Nanobody design against a DUF503 domain-containing protein

The target is a DUF503 domain-containing protein, and the sequence used here may be a single domain of it. The site is mostly helical, with a short stretch of loop, and combines aromatic and other hydrophobic side chains with arginines and acidic residues.

Target sequence: MALGYVGVLTVRLEMPWVSNLKEKRALVRPVVERLKVRFPLTVARLDGLDAHDWEVIGVATISNDYQWVEETLKMAADYIAAEGPYRVAEESVEITVLGDGEELDEDDEE

The binder is a nanobody (VHH) with this starting sequence: DVQLQASGGGSVQAGGSLRLSCVASQNIFDFHAMGWYRQVPGSQRERVALIMDDVTKYAGSVEGRFTISRDNAKNSIYLQMNNLKPEDSAVYYCRAFSGGSYWGQGTQVTVSS

The predicted pose of the binder on its target:
Amino acid sequence: MALGYVGVLTVRLEMPWVSNLKEKRALVRPVVERLKVRFPLTVARLDGLDAHDWEVIGVATISNDYQWVEETLKMAADYIAAEGPYRVAEESVEITVLGDGEELDEDDEE
Amino acid sequence: DVQLQASGGGSVQAGGSLRLSCVASQNIFDFHAMGWYRQVPGSQRERVALIMDDVTKYAGSVEGRFTISRDNAKNSIYLQMNNLKPEDSAVYYCRAFSGGSYWGQGTQVTVSS
């Protein structure tokens, strides 16, 4: 039985009409801060920080419930897609199992 | 401990409307999401509608016919179901998300042709 699950969502945002970093940050910052405040998630800006027309956002969470991790990341993806005028070009989810569901234990029957 | 009380189910003819209500025992502002799910016997529960702050999402089969809404003052969410079809017949459950998730008891919706 697994100890728990860590889920990571990576989302690439594109806004080709944006011509400077100040404008991009005005579109991206509110979504990132709302996710941090409203959801049980860690949120980071991962790539494209100096680009004016794209950025990659990372979102992570952890639980002993696989389905809860999966659903929470899907909710985050849906929220990101709905909250801004940017386009979600790519999204990726990875869920990592923590510990193992080993039937074997410390009693050494094997 | 979070308690959710769903109500508003019943029997209706195809084309009719029903409004489901779900009242939470605590301030619903504290949930990052709430939603409605439905289940027919022999199937898994499927998500029908979800609300996350001011963002709503719907299953394709109900989009345009169902509306989820929230009233923070009453600690409630609602599902307005219009133009009901026999395939909408199911037990409907509300669900809330915080550090875990919580289910309400079901309310039966039956749509007759």

All structures and outcomes here are computed predictions, untested by experiment. Residues are numbered sequentially along each chain, not by an antibody scheme.

In the starting model, the binder's CDR1 lies against target Arg38, Phe39, Pro40 and Trp68. CDR2 covers target Met75, Tyr79 and Ala82 and forms salt bridges with target Arg34, Arg38 and Asp78. CDR3 meets target Trp68, Glu71 and Met75. Each trial is made on the running best, initially the starting design, and compared with it.

Trial 1. Leucine in place of Gly99, in CDR3, is predicted to boost binding. The glycine only grazes target Trp68, while the leucine lightly brushes both that residue and target Pro40. A little extra hydrophobic cover or a less flexible loop may help, but such faint contacts do not settle the reason. Leu99 is carried forward.

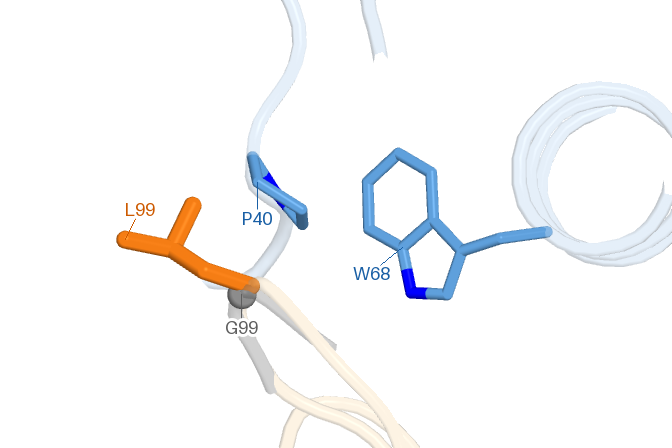
Leucine (orange) in place of binder Gly99 (gray), with target Pro40 and Trp68 in blue. Throughout, dashed lines are the polar contacts of just the one model drawn; the discussion ignores those that don't recur across predictions.

Trial 2. With serine in place of Asp53, in CDR2, predicted binding is weaker. The aspartate forms salt bridges with target Arg34 and Arg38 and a hydrogen bond with target Tyr79, whereas serine makes only glancing contact with Arg38 and Tyr79. The likely cost is that the target's arginines lose their negatively charged partner. The running best keeps Asp53.

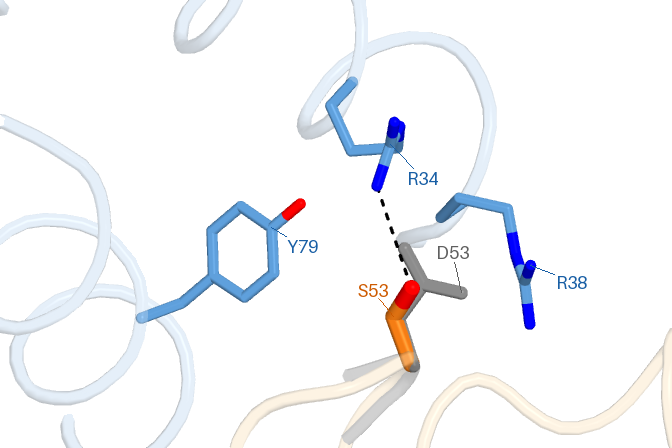
Serine in place of binder Asp53, with target Arg34, Arg38 and Tyr79.

Trial 3. Phenylalanine in place of His32, in CDR1, improves the modelled interface. In the running best the histidine rests against target Phe39 and Pro40. Phenylalanine keeps these contacts and also reaches target Trp68, Thr72 and Met75, so a nonpolar ring appears to suit this largely hydrophobic patch better than a polar one. Elsewhere, binder Arg47 gains a salt bridge with target Asp78 and binder Met52 settles against target Asp78 and Tyr79. Binder Ala33 eases away from target Met75, and binder Arg70 no longer sits near the like charge of target Arg38. Phe32 joins the running best.

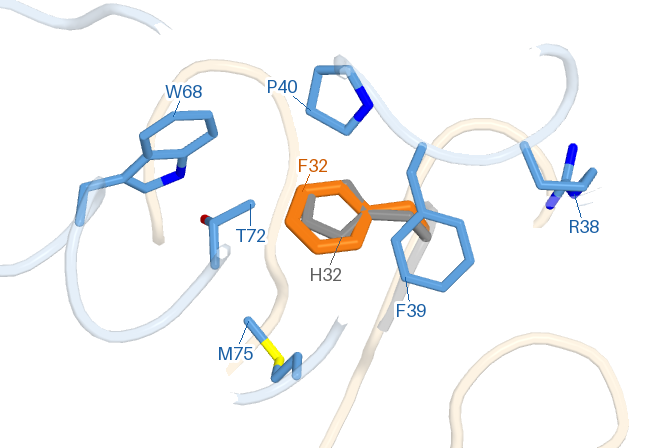
Phenylalanine in place of binder His32, with target Phe39, Pro40, Trp68, Thr72 and Met75.

Trial 4. Lysine in place of Phe31, tryptophan in place of Phe32, glycine in place of Asp53 and isoleucine in place of Val55 together make a far poorer predicted binder. The variant cannot be placed reliably on the target, so its contacts are unknown. Glycine removes the charge that pairs with target Arg34 and Arg38, and tryptophan may be too large for the space Phe32 fills, but no single change can be blamed. None is kept.

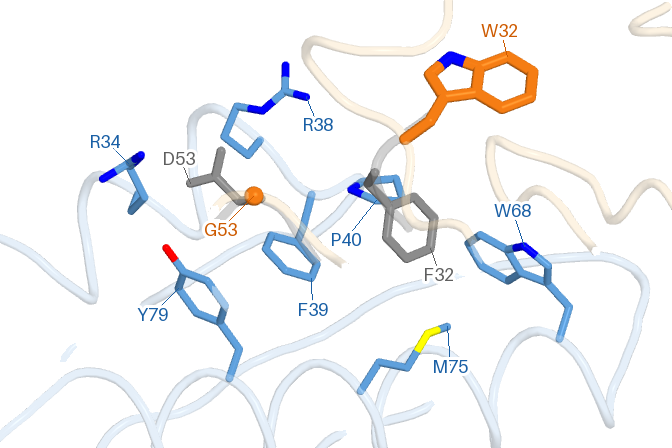
Tryptophan in place of binder Phe32 and glycine in place of binder Asp53, laid onto the earlier design's pose, with target Arg34, Arg38, Phe39, Trp68 and Met75.

Trial 5. Glutamine in place of Leu99 leaves predicted binding essentially unchanged. Like leucine, it only skims target Pro40 and Trp68. Since a polar side chain does about as well here, the gain in trial 1 may owe more to replacing glycine than to hydrophobicity. Leu99 stays.

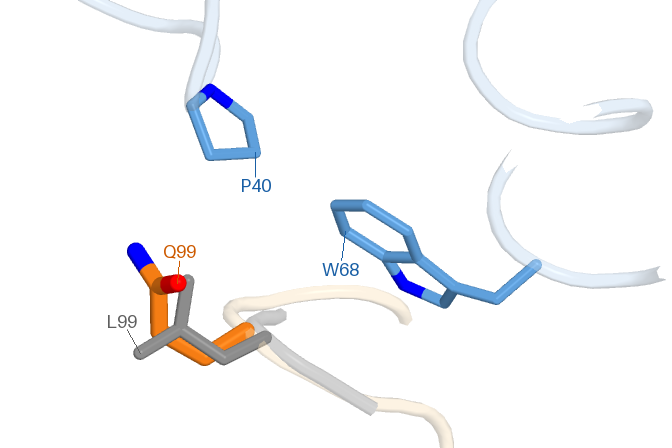
Glutamine in place of binder Leu99, with target Pro40 and Trp68.

Trial 6. With methionine in place of Arg95, in CDR3, the modelled interface deteriorates sharply. Arginine forms a salt bridge with target Glu71, which the uncharged methionine cannot make, and the new side chain has only marginal contact with target Met75. The backbone hydrogen bond between binder Gly100 and target Trp68 also disappears. Loss of the charge pair is the most plausible cause, and Arg95 is retained.

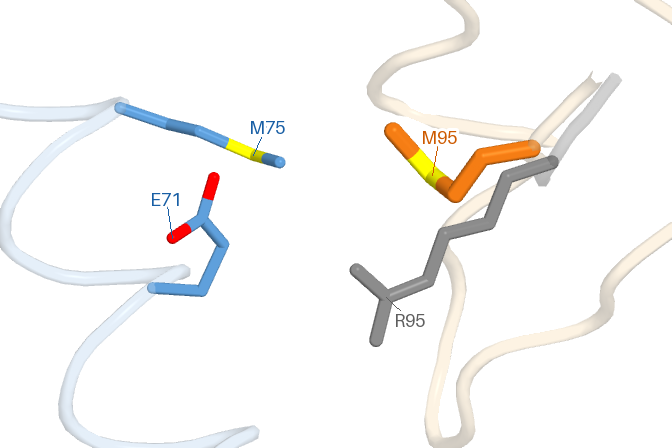
Methionine in place of binder Arg95, with target Glu71 and Met75.

Trial 7. Leucine in place of Phe29, serine in place of Phe32, lysine in place of Ser98 and isoleucine in place of Gly100 are together predicted to diminish binding greatly. No dependable model of the complex emerges. In the running best, binder Phe29 lies against target Arg38, and binder Ser98 and Gly100 make backbone hydrogen bonds with target Trp68. Trading the Phe32 ring for a small polar group probably leaves its hydrophobic patch uncovered, though that effect cannot be separated from the others. The set is discarded.

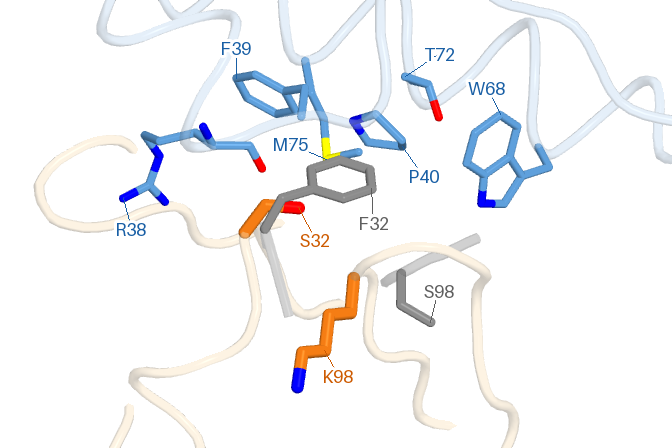
Serine in place of binder Phe32 and lysine in place of binder Ser98, with target Phe39, Pro40, Trp68, Thr72 and Met75.

Trial 8. Tyrosine in place of Met52, in CDR2, makes predicted binding much weaker. The flexible methionine fits among target Phe39, Met75, Asp78 and Tyr79, while tyrosine keeps only Phe39 and Met75. The wider interface shifts as well: binder Phe29 loses its hold on target Arg38, binder Arg47 switches from target Asp78 to Glu71, and binder Tyr37 gains a hydrogen bond to that glutamate. This suggests that the rigid, bulky ring pushes the nanobody into a less favorable position. Met52 stays.

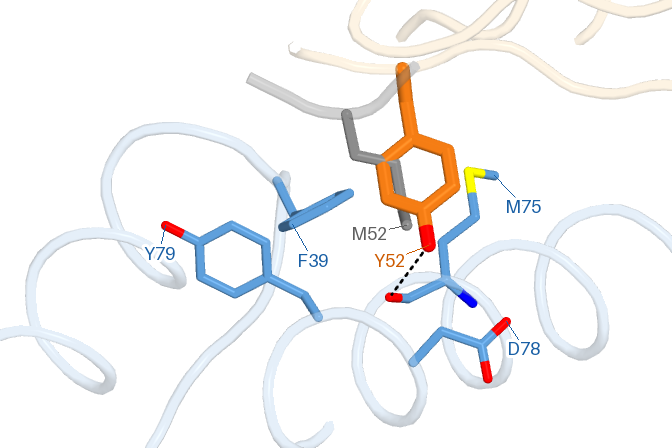
Tyrosine in place of binder Met52, with target Phe39, Met75, Asp78 and Tyr79.

Trial 9. With glutamate in place of Val55, in CDR2, predicted binding is greatly reduced. Valine nestles against target Tyr79, Ala82 and Glu83, but the variant's placement is too uncertain to describe. A carboxylate here would presumably spoil a nonpolar contact and be repelled by target Glu83. The running best keeps Val55.

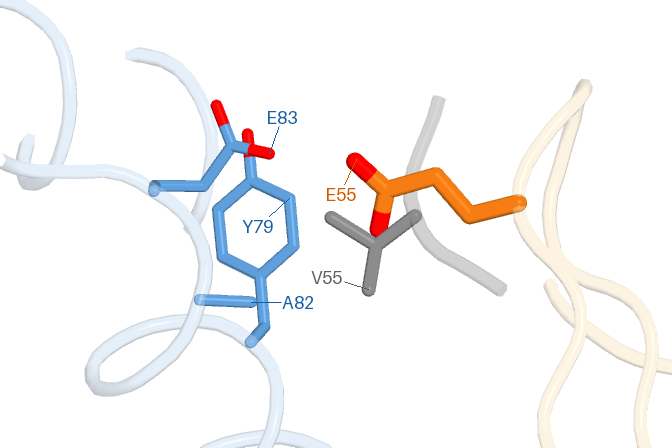
Glutamate in place of binder Val55, with target Tyr79, Ala82 and Glu83.

Trial 10. Threonine in place of Phe29, arginine in place of Phe97, and phenylalanine in place of both Leu99 and Gly100 give a much poorer predicted binder. Binder Arg97 gives up the ring's contact with target Met75 but forms a salt bridge with target Glu71, hydrogen-bonds to target Thr72 and leans on target Trp68. Binder Phe99 gains a backbone hydrogen bond to that tryptophan, while Phe100 finds no stable partner. In CDR1, Thr29 scarcely reaches target Arg38, and Phe32 loses target Trp68 and Thr72. The new polar contacts seem not to repay the lost packing, although the share of each change is unknown. None is carried forward.

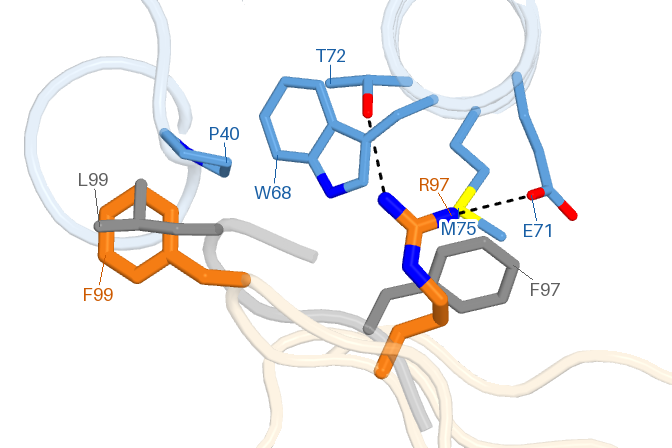
Arginine in place of binder Phe97 and phenylalanine in place of binder Leu99, with target Pro40, Trp68, Glu71, Thr72 and Met75.

Trial 11. Tyrosine in place of Phe32 is predicted to diminish binding. Tyrosine adds a hydrogen bond to target Thr72 and keeps most of the ring's contacts, but no longer lies against target Trp68. Binder Phe97 also parts from target Glu71, and binder Gly100 loses its backbone hydrogen bond to target Trp68. As with histidine, a polar group seems less suited to this patch than a plain hydrocarbon ring. Phe32 remains.

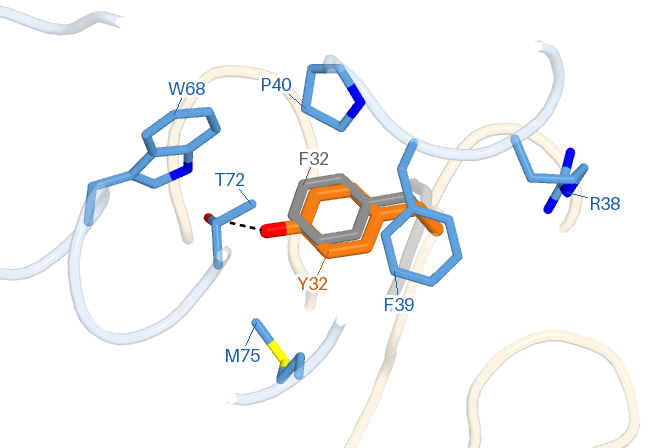
Tyrosine in place of binder Phe32, with target Phe39, Pro40, Trp68, Thr72 and Met75.

Trial 12. With asparagine in place of Gly100, predicted binding is about the same. The backbone hydrogen bond to target Trp68 gives way to a light touch, and binder Phe97 loses contact with target Glu71. Neither interaction therefore looks essential, which points to position 32 itself as the source of the loss in trial 11. The running best keeps Gly100.

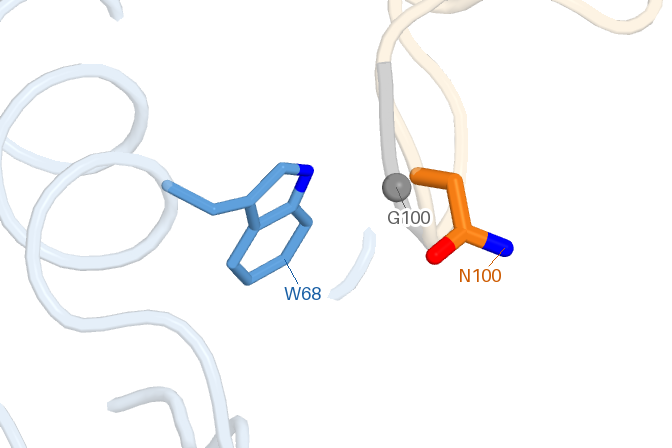
Asparagine in place of binder Gly100, with target Trp68.

Trial 13. With aspartate in place of Phe29, glycine in place of Ala33, isoleucine in place of Val55 and tyrosine in place of Phe97, the modelled interface deteriorates severely. Binder Asp29 keeps the backbone hydrogen bond to target Arg38 but lacks the ring that lay against it. Binder Gly33 and Ile55 touch the same residues as their predecessors, and binder Tyr97 stays on target Met75 while hydrogen-bonding to target Glu71. These modest differences do not account for so large a drop. The changes are not kept.

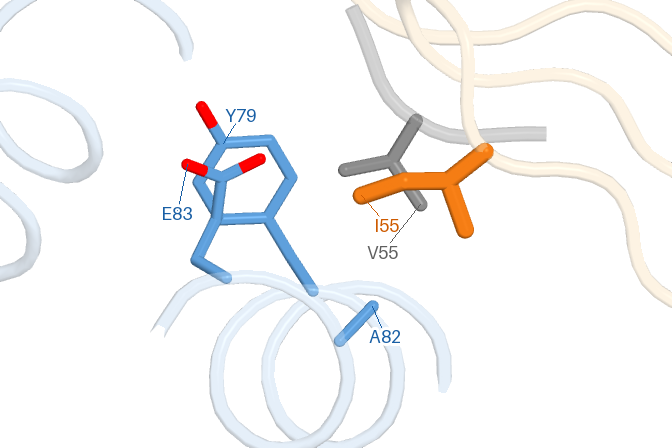
Isoleucine in place of binder Val55, with target Tyr79, Ala82 and Glu83.

Trial 14. Lysine in place of Arg95 makes no appreciable difference to predicted binding. Lysine preserves the salt bridge with target Glu71, although the backbone hydrogen bond between binder Gly100 and target Trp68 is lost. Methionine in trial 6 loses the salt bridge as well, so positive charge appears to be what matters at this position. Arg95 stays.

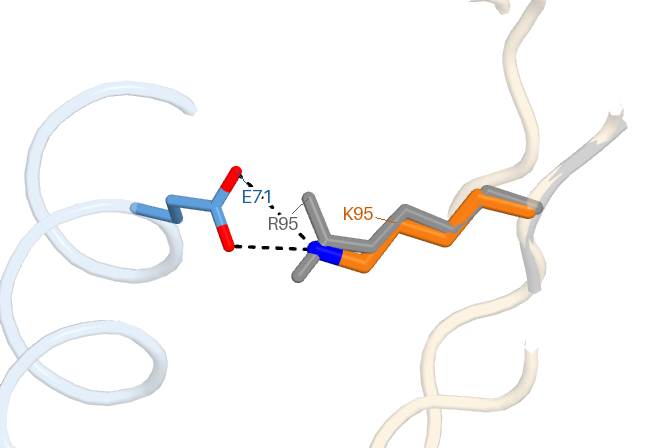
Lysine in place of binder Arg95, with target Glu71.

Trial 15. With isoleucine in place of Leu50, in CDR2, predicted binding is practically unchanged. Either isomer sits against target Met75. Binder Ala33 gains contact with that methionine while binder Met52 draws back from target Asp78 and Tyr79, and these shifts may be minor or may offset each other. Leu50 is retained.

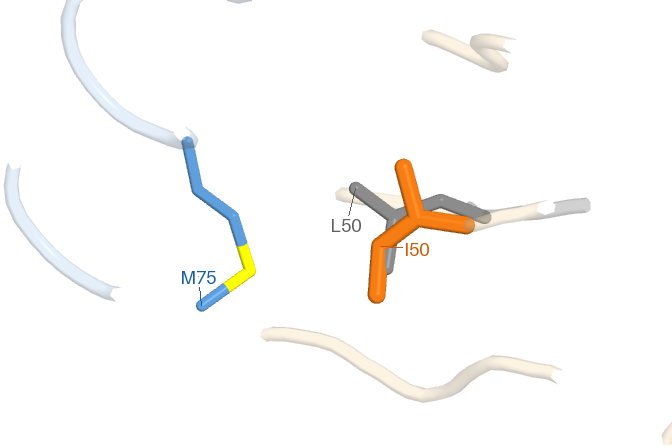
Isoleucine in place of binder Leu50, with target Met75.

Trial 16. Tryptophan in place of Asp53, glutamate in place of Asp54, tyrosine in place of Phe97 and glutamine in place of Gly100 together give a better predicted binder. Binder Glu54, longer than the aspartate it replaces, takes over the salt bridges with target Arg34 and Arg38 from position 53. It keeps a hydrogen bond to target Tyr79 and remains near the like charge of target Glu83. Binder Trp53 lies against target Arg38, Phe39 and Tyr79 and hydrogen-bonds to the Arg38 backbone. In CDR3, Tyr97 stays on target Met75, Gln100 only brushes target Trp68, and Leu99 closes onto target Pro40. Binder Phe29 releases target Arg38, and binder Arg47 loses its salt bridge with target Asp78. Adding aromatic surface while keeping the arginines paired plausibly explains the gain, but no change is tested alone. All four are kept.

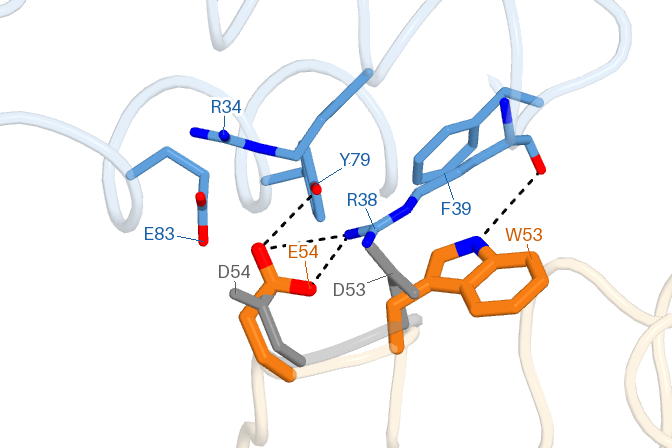
Glutamate in place of binder Asp54 and tryptophan in place of binder Asp53, with target Arg34, Arg38, Phe39, Tyr79 and Glu83.

The best design overall comes from trial 16 and differs from the start by Phe32, Trp53, Glu54, Tyr97, Leu99 and Gln100. Its predicted binding is far stronger than that of the starting design, and its interface is modelled with confidence.

Final sequence: DVQLQASGGGSVQAGGSLRLSCVASQNIFDFFAMGWYRQVPGSQRERVALIMWEVTKYAGSVEGRFTISRDNAKNSIYLQMNNLKPEDSAVYYCRAYSLQSYWGQGTQVTVSS

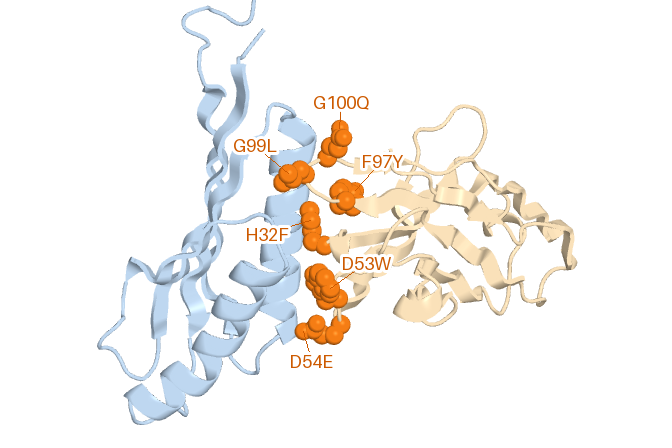
The whole final complex, with the target in pale blue, the binder in pale orange and the side chains that differ from the start as orange spheres.

Against this target, the predictions favor closely fitted hydrophobic side chains supported by matched charges. Binder position 32 does best with phenylalanine, which spans target Phe39, Pro40, Trp68, Thr72 and Met75. The binder further covers target Met75 with a flexible methionine at 52, leucine or isoleucine at 50 and an aromatic ring at 97, while its valine at 55 suits target Tyr79 and Ala82. Target Glu71 calls for arginine or lysine at binder position 95. Target Arg34 and Arg38 call for an acid in CDR2, either Asp53 or, in the best combination, Glu54 beside Trp53. Binder positions 99 and 100 are more tolerant and accept polar amide side chains.

The predictions disfavor a polar ring at binder position 32, a bulky ring at 52, an acid at 55, loss of the positive charge at 95, and removal of the acid at 53 unless a neighbor takes over its role.